Student: The target is the Tudor domain of the Caenorhabditis elegans putative protein tag-250: MPMSAFPANAIFAAGPTDISLRQLSLDPMPDYMYAKLKDECALPDSQLESSPDFGGFYAAFIDDRWERVQCIRASKIDKQAYCVYLLDVGAFQYVRKEAMRRLNSTSPFKKMLMFKCKIGG

The starting minibinder has 63 residues: EEYLALSPKLSPEERFRILKRLMKRNKKKLTFRIVEDEDGNRYAFRSDPGGRLFFLRAEPPPQ

The two are predicted to dock like this:
């Protein structure tokens, strides 16, 4: 028996097996997370001193805001660019190292702000 | 007007194309009703006037 029902918005879709939803009851947590991330990325100590580790977690500046990301691999074309996974959106993007920052260990939430779905049937 | 039909003949790809069109039309405000069972499995349904709907299964978050 379902124990609860709640609304969620579709926020990203790349294919029938790659759809991201965000629970509305998380509000205002996304705004809080992004604001805190912005403040932390403004600190000088957030600068990367070396190339990001593959599998590591970072912040990346994408489309006018900082996003929590996981570094996936380096670009074969641009030595300064990396493919990252946007944890709170569910998208992959290439970003340059200069647009990446360290995450503070006490900063954002342990939990992603979206969950993945696929069309079922 | 277009429907989100749950026709048994529609493929997942056809349903995805409809989903994307609705997401664009609704400017990322396409709301689903999520039902969560006692084991934490999530299922998403949408049955507004545009039709019945997407049945979605949630995947576990990455660790």
């Amino acid at each position: 028996m379902p124990m609860s029902a709640f609304p969620a918005n579709a926020i990203f879709a790349a294919g029938p097996t790659d759809i991201s939803l965000r629970q509305l009851s998380l509000d205002p947590m996304p705004d809080y997370m992004y604001a805190k991330l912005k403040d932390e990325c403004a600190l000088p100590d957030s600068q990367l001193e070396s190339s990001p580790d593959f599998g590591g977690f970072y912040a990346a500046f994408i489309d006018d805001r900082w996003e929590r990301v996981q570094c996936i691999r380096a670009s074969k074309i641009d030595k300064q660019a990396y493919c990252v996974y946007l944890l709170d959106v569910g998208a992959f993007q290439y970003v340059r190292k200069e647009a990446m920052r360290r995450l503070n260990s006490t900063s954002p939430f342990k939990k992603m702000l979206m969950f993945k779905c696929k069309i079922g049937g | 007007e277009e429907y989100l039909a749950l026709s048994p003949k529609l493929s997942p790809e056809e349903r995805f194309r409809i989903l994307k069109r609705l997401m664009k039309r609704n400017k990322k405000k396409l709301t689903f009703r999520i039902v969560e069972d006692e084991d934490g499995n999530r299922y998403a349904f949408r049955s507004d006037p545009g039709g019945r709907l997407f049945f979605l299964r949630a995947e576990p978050p990455p660790q």

Where do they meet?

Tutor: Mostly along exposed strand edges. The binder's first strand pairs with the backbone around target Phe6 and Ala8, its third strand pairs around target Lys118, and its second helix covers target Ala10 to Pro16 and Ile19. All structures and binding changes here are computed predictions, not measurements. Each mutant carries swaps in the template, the best binder so far.

Student: Binder Leu19 touches target Ile19, Thr31 meets target Pro7 and Asn9, and Ile34 meets target Phe6, Ala8 and Phe115. Is leucine 19 to asparagine, with threonine 31 and isoleucine 34 to methionine, worth synthesizing for tighter binding?

Tutor: No, it is predicted to bind worse. Its placement is uncertain, but polar asparagine may suit that hydrophobic patch poorly.

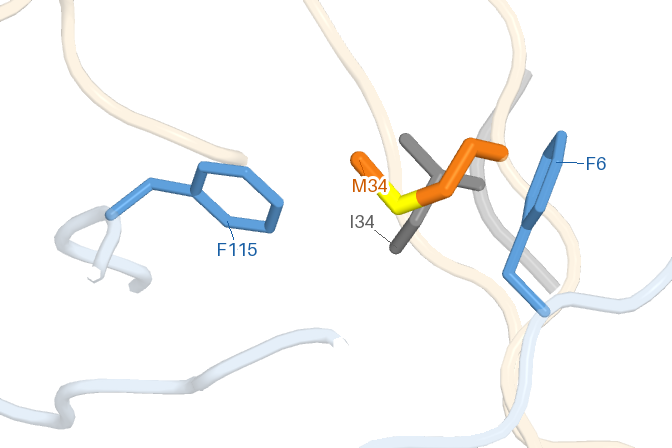
Isoleucine 34 to methionine near target Phe6 and Phe115, with the old binder overlaid on the new pose, the old side chain gray, the new orange and target residues blue. Only one of the repeated predictions is pictured each time, with dashes for its possible hydrogen bonds; a bond that most other predictions lack is treated as absent in the text.

Student: Binder Arg15 touches target Ile119 and hydrogen-bonds to target Gly120, Lys29 grazes target Asn9, and Pro61 has no steady contact. With arginine 15 to lysine, lysine 29 to glutamate and proline 61 to valine, does binding drop?

Tutor: No, predicted binding holds steady. Lys15 loses the hydrogen bond while Val61 reaches target Met112 and Phe115, perhaps an even trade.

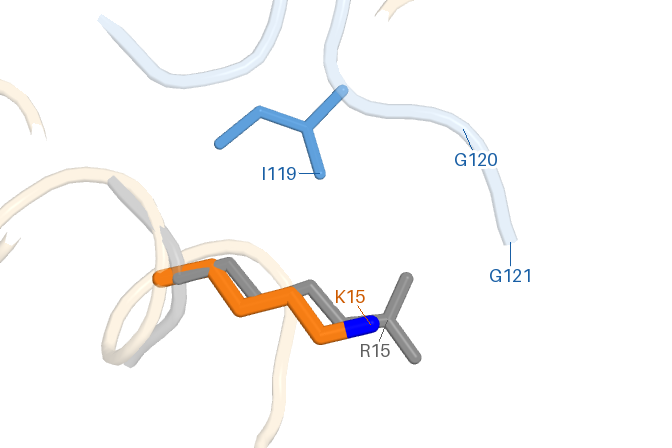
Arginine 15 to lysine near target Ile119 and Gly120.

Student: Binder Arg57 pairs its backbone with target Lys118. Does arginine 57 to tryptophan strengthen binding?

Tutor: No, predicted binding matches the template's. The pose is doubtful, but a backbone bond plausibly depends little on the side chain.

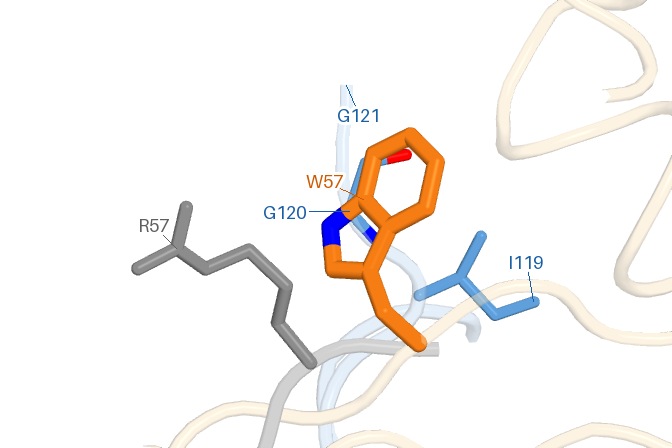
Arginine 57 to tryptophan near target Ile119 and Gly120, with the old binder overlaid.

Student: Binder Pro12 brushes target Pro16 and Ile119, Arg42 rests on target Phe6, and Gly50 has no steady partner. Is proline 12 to aspartate, with arginine 42 to leucine and glycine 50 to aspartate, an upgrade?

Tutor: No, a predicted downgrade, with no reliable pose. Replacing proline and glycine might disturb the binder's own shape.

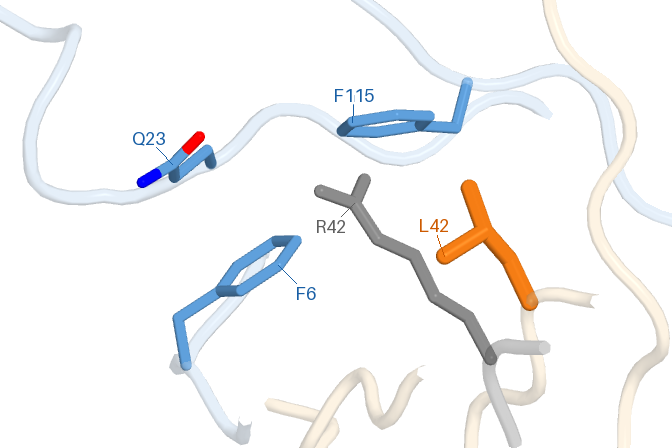
Arginine 42 to leucine near target Phe6 and Phe115.

Student: Binder Arg33 touches target Ala5, and Ala58 touches target Phe115. Any benefit from arginine 15 to asparagine, arginine 33 to glutamate and alanine 58 to isoleucine?

Tutor: None, the set is a predicted liability. The contacts are unresolved, though asparagine may be too short to reach target Ile119, or isoleucine too bulky.

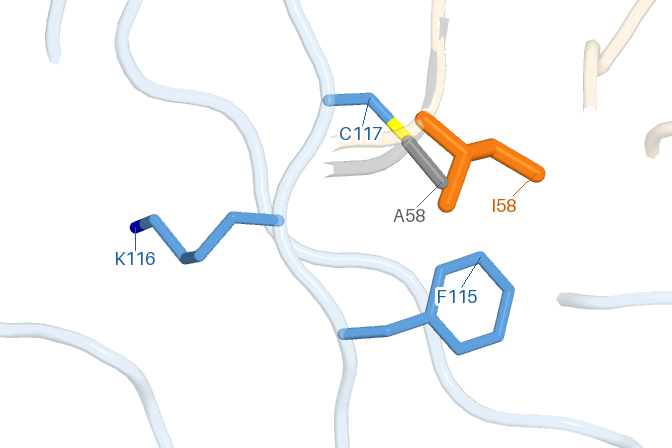
Alanine 58 to isoleucine near target Phe115 and Cys117.

Student: Binder Glu36 makes backbone bonds to target Met3 and Ser4. Should I expect a boost from arginine 15 to threonine, arginine 33 to glycine and glutamate 36 to tyrosine?

Tutor: No, expect a decline. The geometry is unclear, but flexible glycine could loosen the first strand.

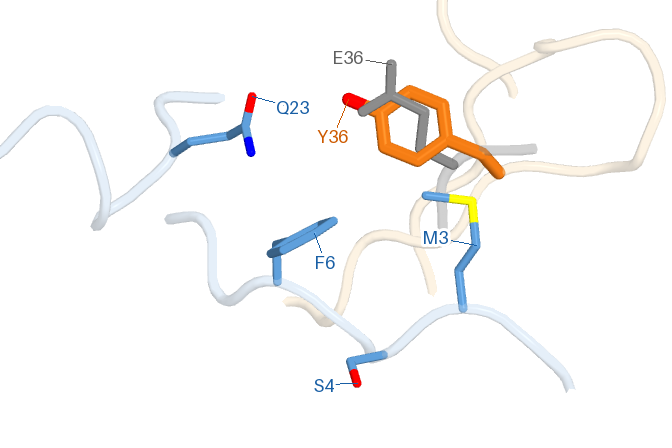
Glutamate 36 to tyrosine near target Met3, Ser4 and Phe6.

Student: Is glutamate 36 to proline, at that same pairing, worth making?

Tutor: Probably not, as modelled binding looks unchanged. Proline cannot donate a backbone hydrogen bond, but it lies against target Met3, Ser4 and Phe6, which may offset the lost pairing.

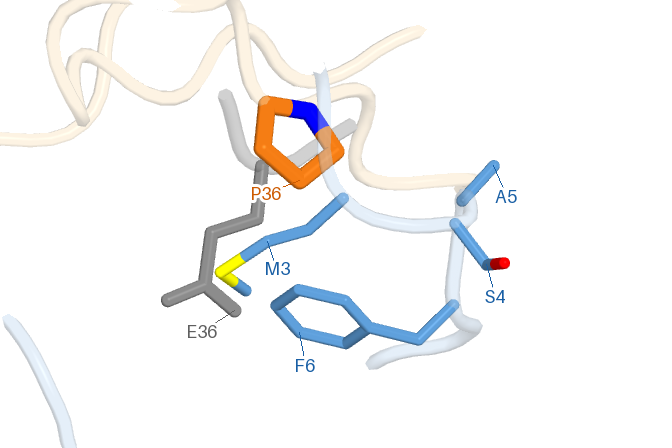
Glutamate 36 to proline near target Met3, Ser4 and Phe6.

Student: Binder Lys28 skims target Asn9 and Ala10, while Val35 and, faintly, Asp37 touch target Pro2. Does binding drop with lysine 28 to phenylalanine, valine 35 to glutamine and aspartate 37 to methionine?

Tutor: No, it holds in the prediction, though the pose is uncertain. These peripheral side chains may contribute little.

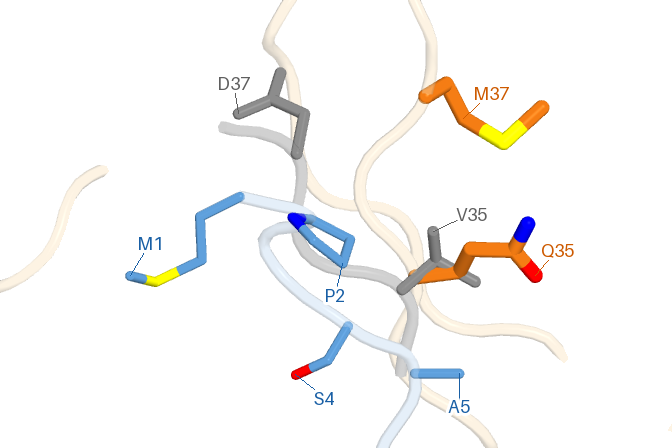
Valine 35 to glutamine and aspartate 37 to methionine near target Pro2.

Student: Binder Met23 spans target Ala10 to Ala13, and Pro62 touches target Met112. Do methionine 23 to leucine, aspartate 37 to alanine and proline 62 to isoleucine strengthen binding?

Tutor: No, predicted binding weakens. No dependable pose shows why, but branched leucine may lack methionine's reach.

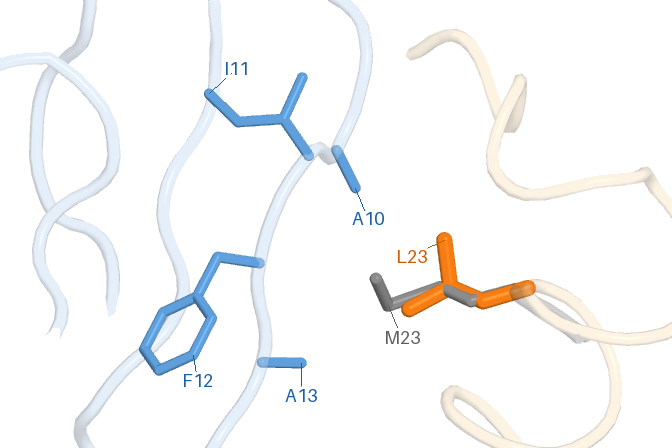
Methionine 23 to leucine near target Ala10 to Ala13.

Student: Binder Thr31 hydrogen-bonds to target Asn9. Is threonine 31 to serine an upgrade?

Tutor: No, a predicted sideways move. Serine keeps a hydroxyl, which may suffice, though its contacts are uncertain.

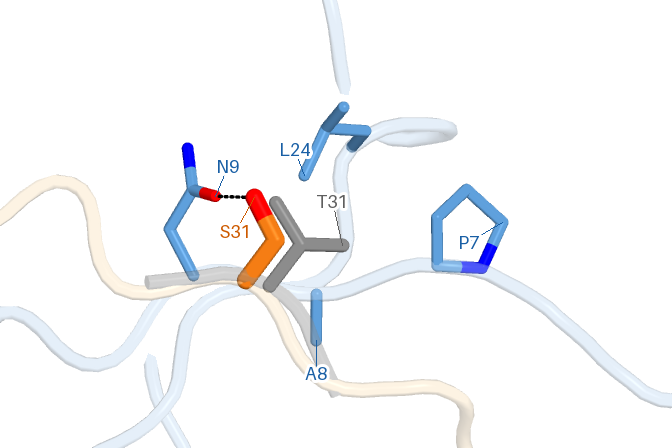
Threonine 31 to serine near target Pro7 and Asn9.

Student: Binder Lys29, in a loop, only grazes target Asn9. Any benefit from lysine 29 to leucine?

Tutor: None, it's a predicted liability. The pose is unsettled, and the contacts don't explain the loss.

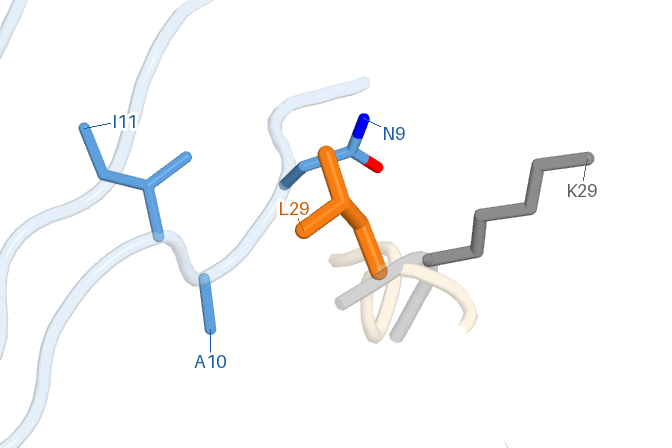
Lysine 29 to leucine near target Asn9 to Ile11.

Student: Binder Val35, Arg42 and Phe55 touch target Pro2, Phe6 and Gly120 respectively. Should valine 35 to alanine, arginine 42 to leucine and phenylalanine 55 to isoleucine boost binding?

Tutor: No, expect no change. Ala35 meets target Ala5 and Leu42 meets target Phe115, while Ile55 loses steady contact, so gains and losses may cancel.

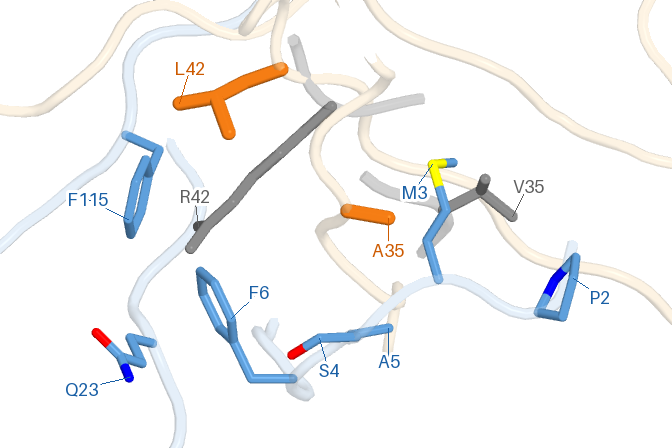
Valine 35 to alanine and arginine 42 to leucine near target Ala5, Phe6 and Phe115.

Student: Binder Arg15 and Phe55 both meet target Gly120, and Asp39 has no steady contact. Is arginine 15 to lysine, with aspartate 39 to asparagine and phenylalanine 55 to threonine, worth synthesizing?

Tutor: Yes, likely so: predicted binding improves, and this becomes the template. Lys15 keeps target Ile119, Asn39 stays free, and Thr55 forms a backbone bond with target Gly120. Threonine favors strands and may extend the pairing, but no mutant isolates it.

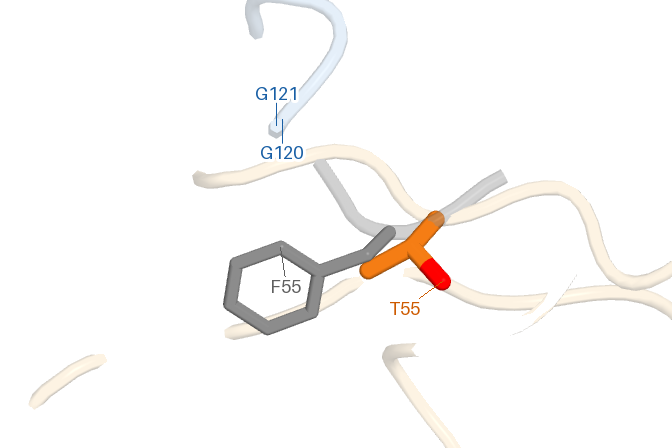
Phenylalanine 55 to threonine near target Gly120 and Gly121.

Student: Here binder Lys28 and Lys29 brush the target around Asn9, and Arg33 brushes target Phe6. Does binding drop with lysine 28 to glycine, lysine 29 to glutamine and arginine 33 to phenylalanine?

Tutor: No, computed binding stays level. The loop contacts remain faint, and Phe33 settles on target Pro7, apparently without net gain.

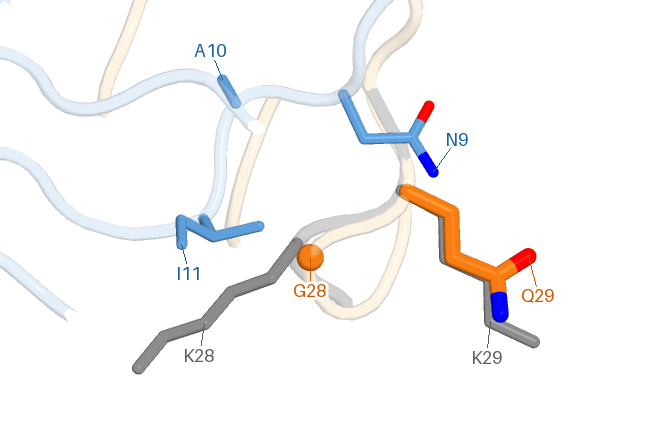
Lysine 28 to glycine and lysine 29 to glutamine near target Asn9 to Ile11.

Student: Binder Leu10 sits in a loop without steady target contact. Does leucine 10 to aspartate bring stronger binding?

Tutor: No, the prediction matches the template. Asp10 stays free too, and the backbone bond to target Gly120 shifts from binder Thr55 to Leu53, possibly an equal exchange.

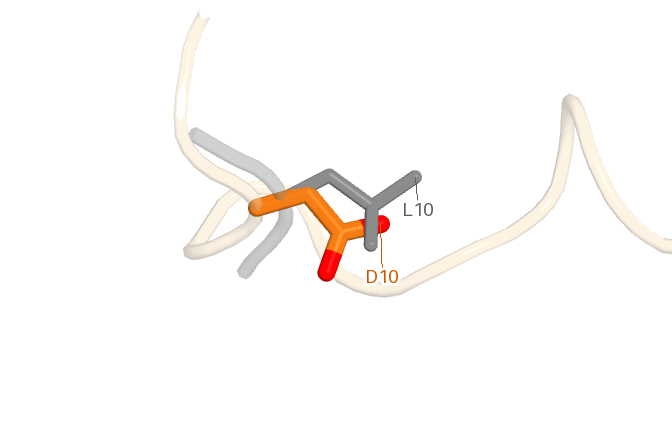
Leucine 10 to aspartate, with no target residue close enough to draw.

Student: Binder Lys28 and Arg33 touch lightly, and Arg57 pairs with target Lys118. Is lysine 28 to glycine, with arginine 33 to leucine and arginine 57 to serine, an upgrade?

Tutor: No, it's modelled as a sideways move. Ser57 keeps the pairing and Leu33 meets target Ala5 and Phe6, but Ile34 leaves target Ala8 and Phe115, perhaps cancelling any gain.

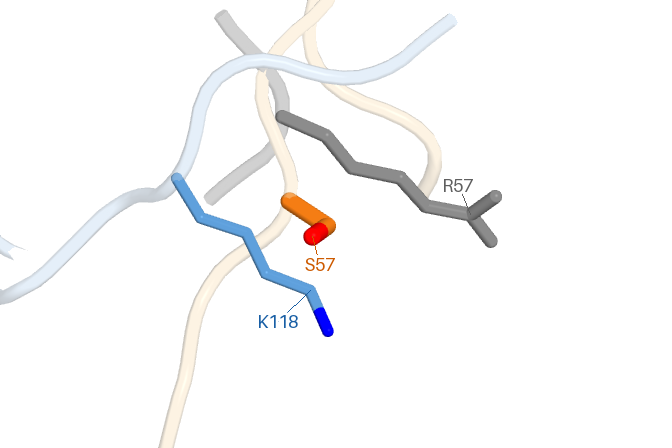
Arginine 57 to serine near target Lys118.

Student: Any benefit from arginine 57 to serine alone?

Tutor: No predicted benefit or harm. The bond to target Lys118 survives. With tryptophan also tolerated, the backbone seems to be what matters here.

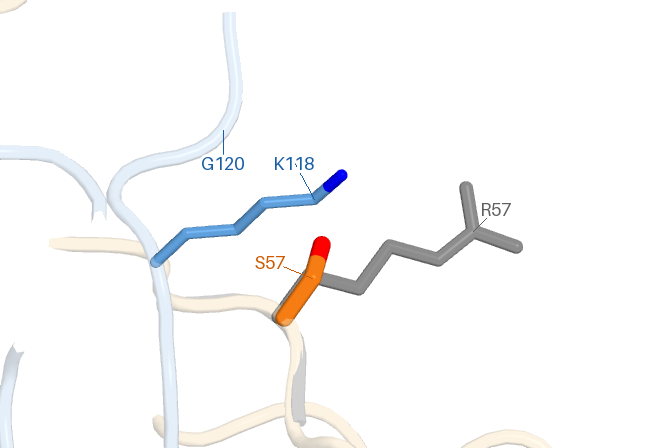
Arginine 57 to serine near target Lys118 and Gly120.

Student: Binder Ile34 pairs with target Phe6 and nestles among target Phe6, Ala8 and Phe115. Should I expect isoleucine 34 to valine to boost binding?

Tutor: Yes, a boost is predicted, and the swap joins the template. Val34 loses target Ala8 but keeps the backbone bond and both rings. One carbon smaller and still branched, it may fit them more comfortably.

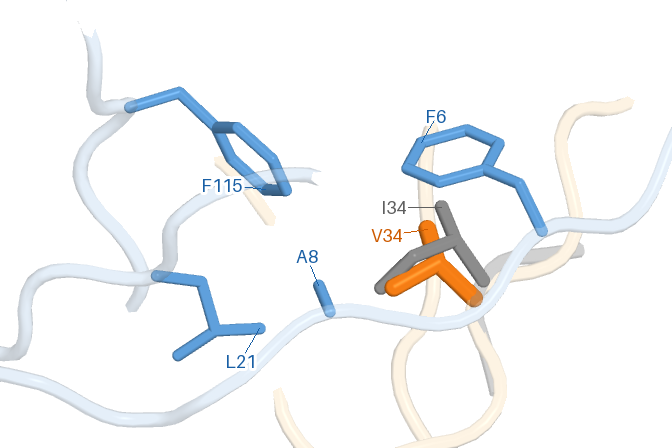
Isoleucine 34 to valine near target Phe6, Ala8 and Phe115.

Student: Binder Glu1 has no steady contact, Lys28 now rests on target Ile11, and Arg33 skims target Ala5 and Phe6. Is glutamate 1 to proline, with lysine 28 to glycine and arginine 33 to leucine, worth making?

Tutor: Yes, likely: it is predicted to bind better and becomes the template. Pro1 stays free while Gly28 and Leu33 touch only lightly, so contacts don't explain the gain. Those two swaps gave none alongside Ser57 on an earlier template, so context may matter.

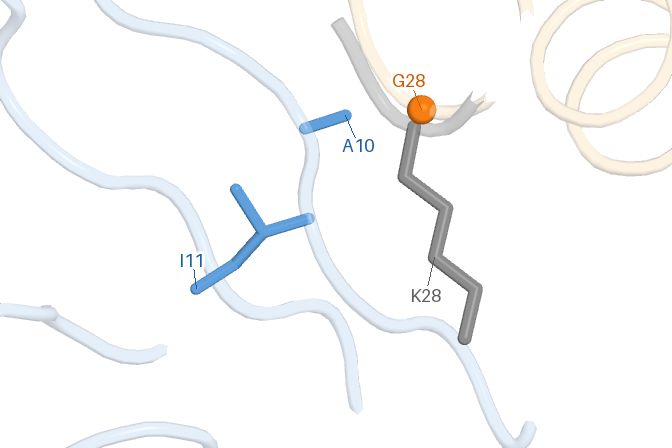
Lysine 28 to glycine near target Ala10 and Ile11.

Student: Which design is best overall?

Tutor: That latest template: PEYLALSPKLSPEEKFRILKRLMKRNKGKLTFLVVEDENGNRYAFRSDPGGRLFTLRAEPPPQ

It carries Pro1, Lys15, Gly28, Leu33, Val34, Asn39 and Thr55. It is predicted to bind far better than the start, with moderate confidence in its interface.

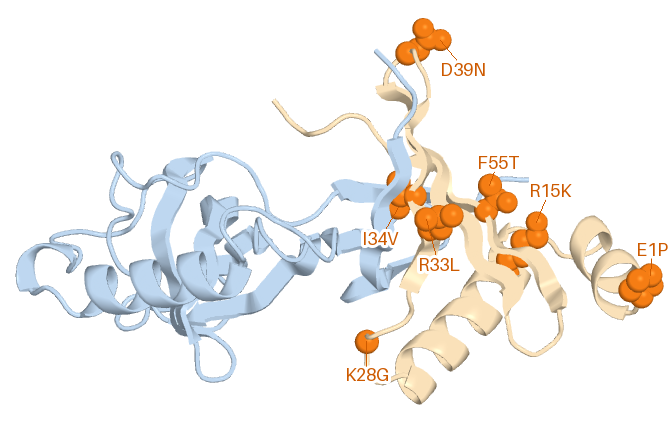
The final complex, with the target pale blue, the binder pale orange and side chains that differ from the start as orange spheres.

Student: So what does this target want from a binder?

Tutor: The predictions favor backbone pairing along two edges. Binder Leu30, Phe32, Val34 and Glu36 pair with target Ala10, Ala8, Phe6 and Ser4, and binder Thr55, Arg57 and Glu59 with target Gly120, Lys118 and Lys116.

Between the edges, they favor hydrophobic side chains that fit. The clearest case is compact binder Val34 against target Phe6 and Phe115. Binder Phe32 and Leu56 cover target Leu21, Leu19 covers target Ile19, and Phe16 and Met23 lie across target Ala10 to Pro16, though none of these is varied alone. In the binder, a long side chain seems to suit position 15, a polar one 29 and a small one 58, while 57 is permissive.

The predictions argue against leucine at binder position 29. More tentatively, since those swaps come in groups, they disfavor a polar residue at 19, shorter ones at 15 or 23, bulk at 58 and glycine within the first strand.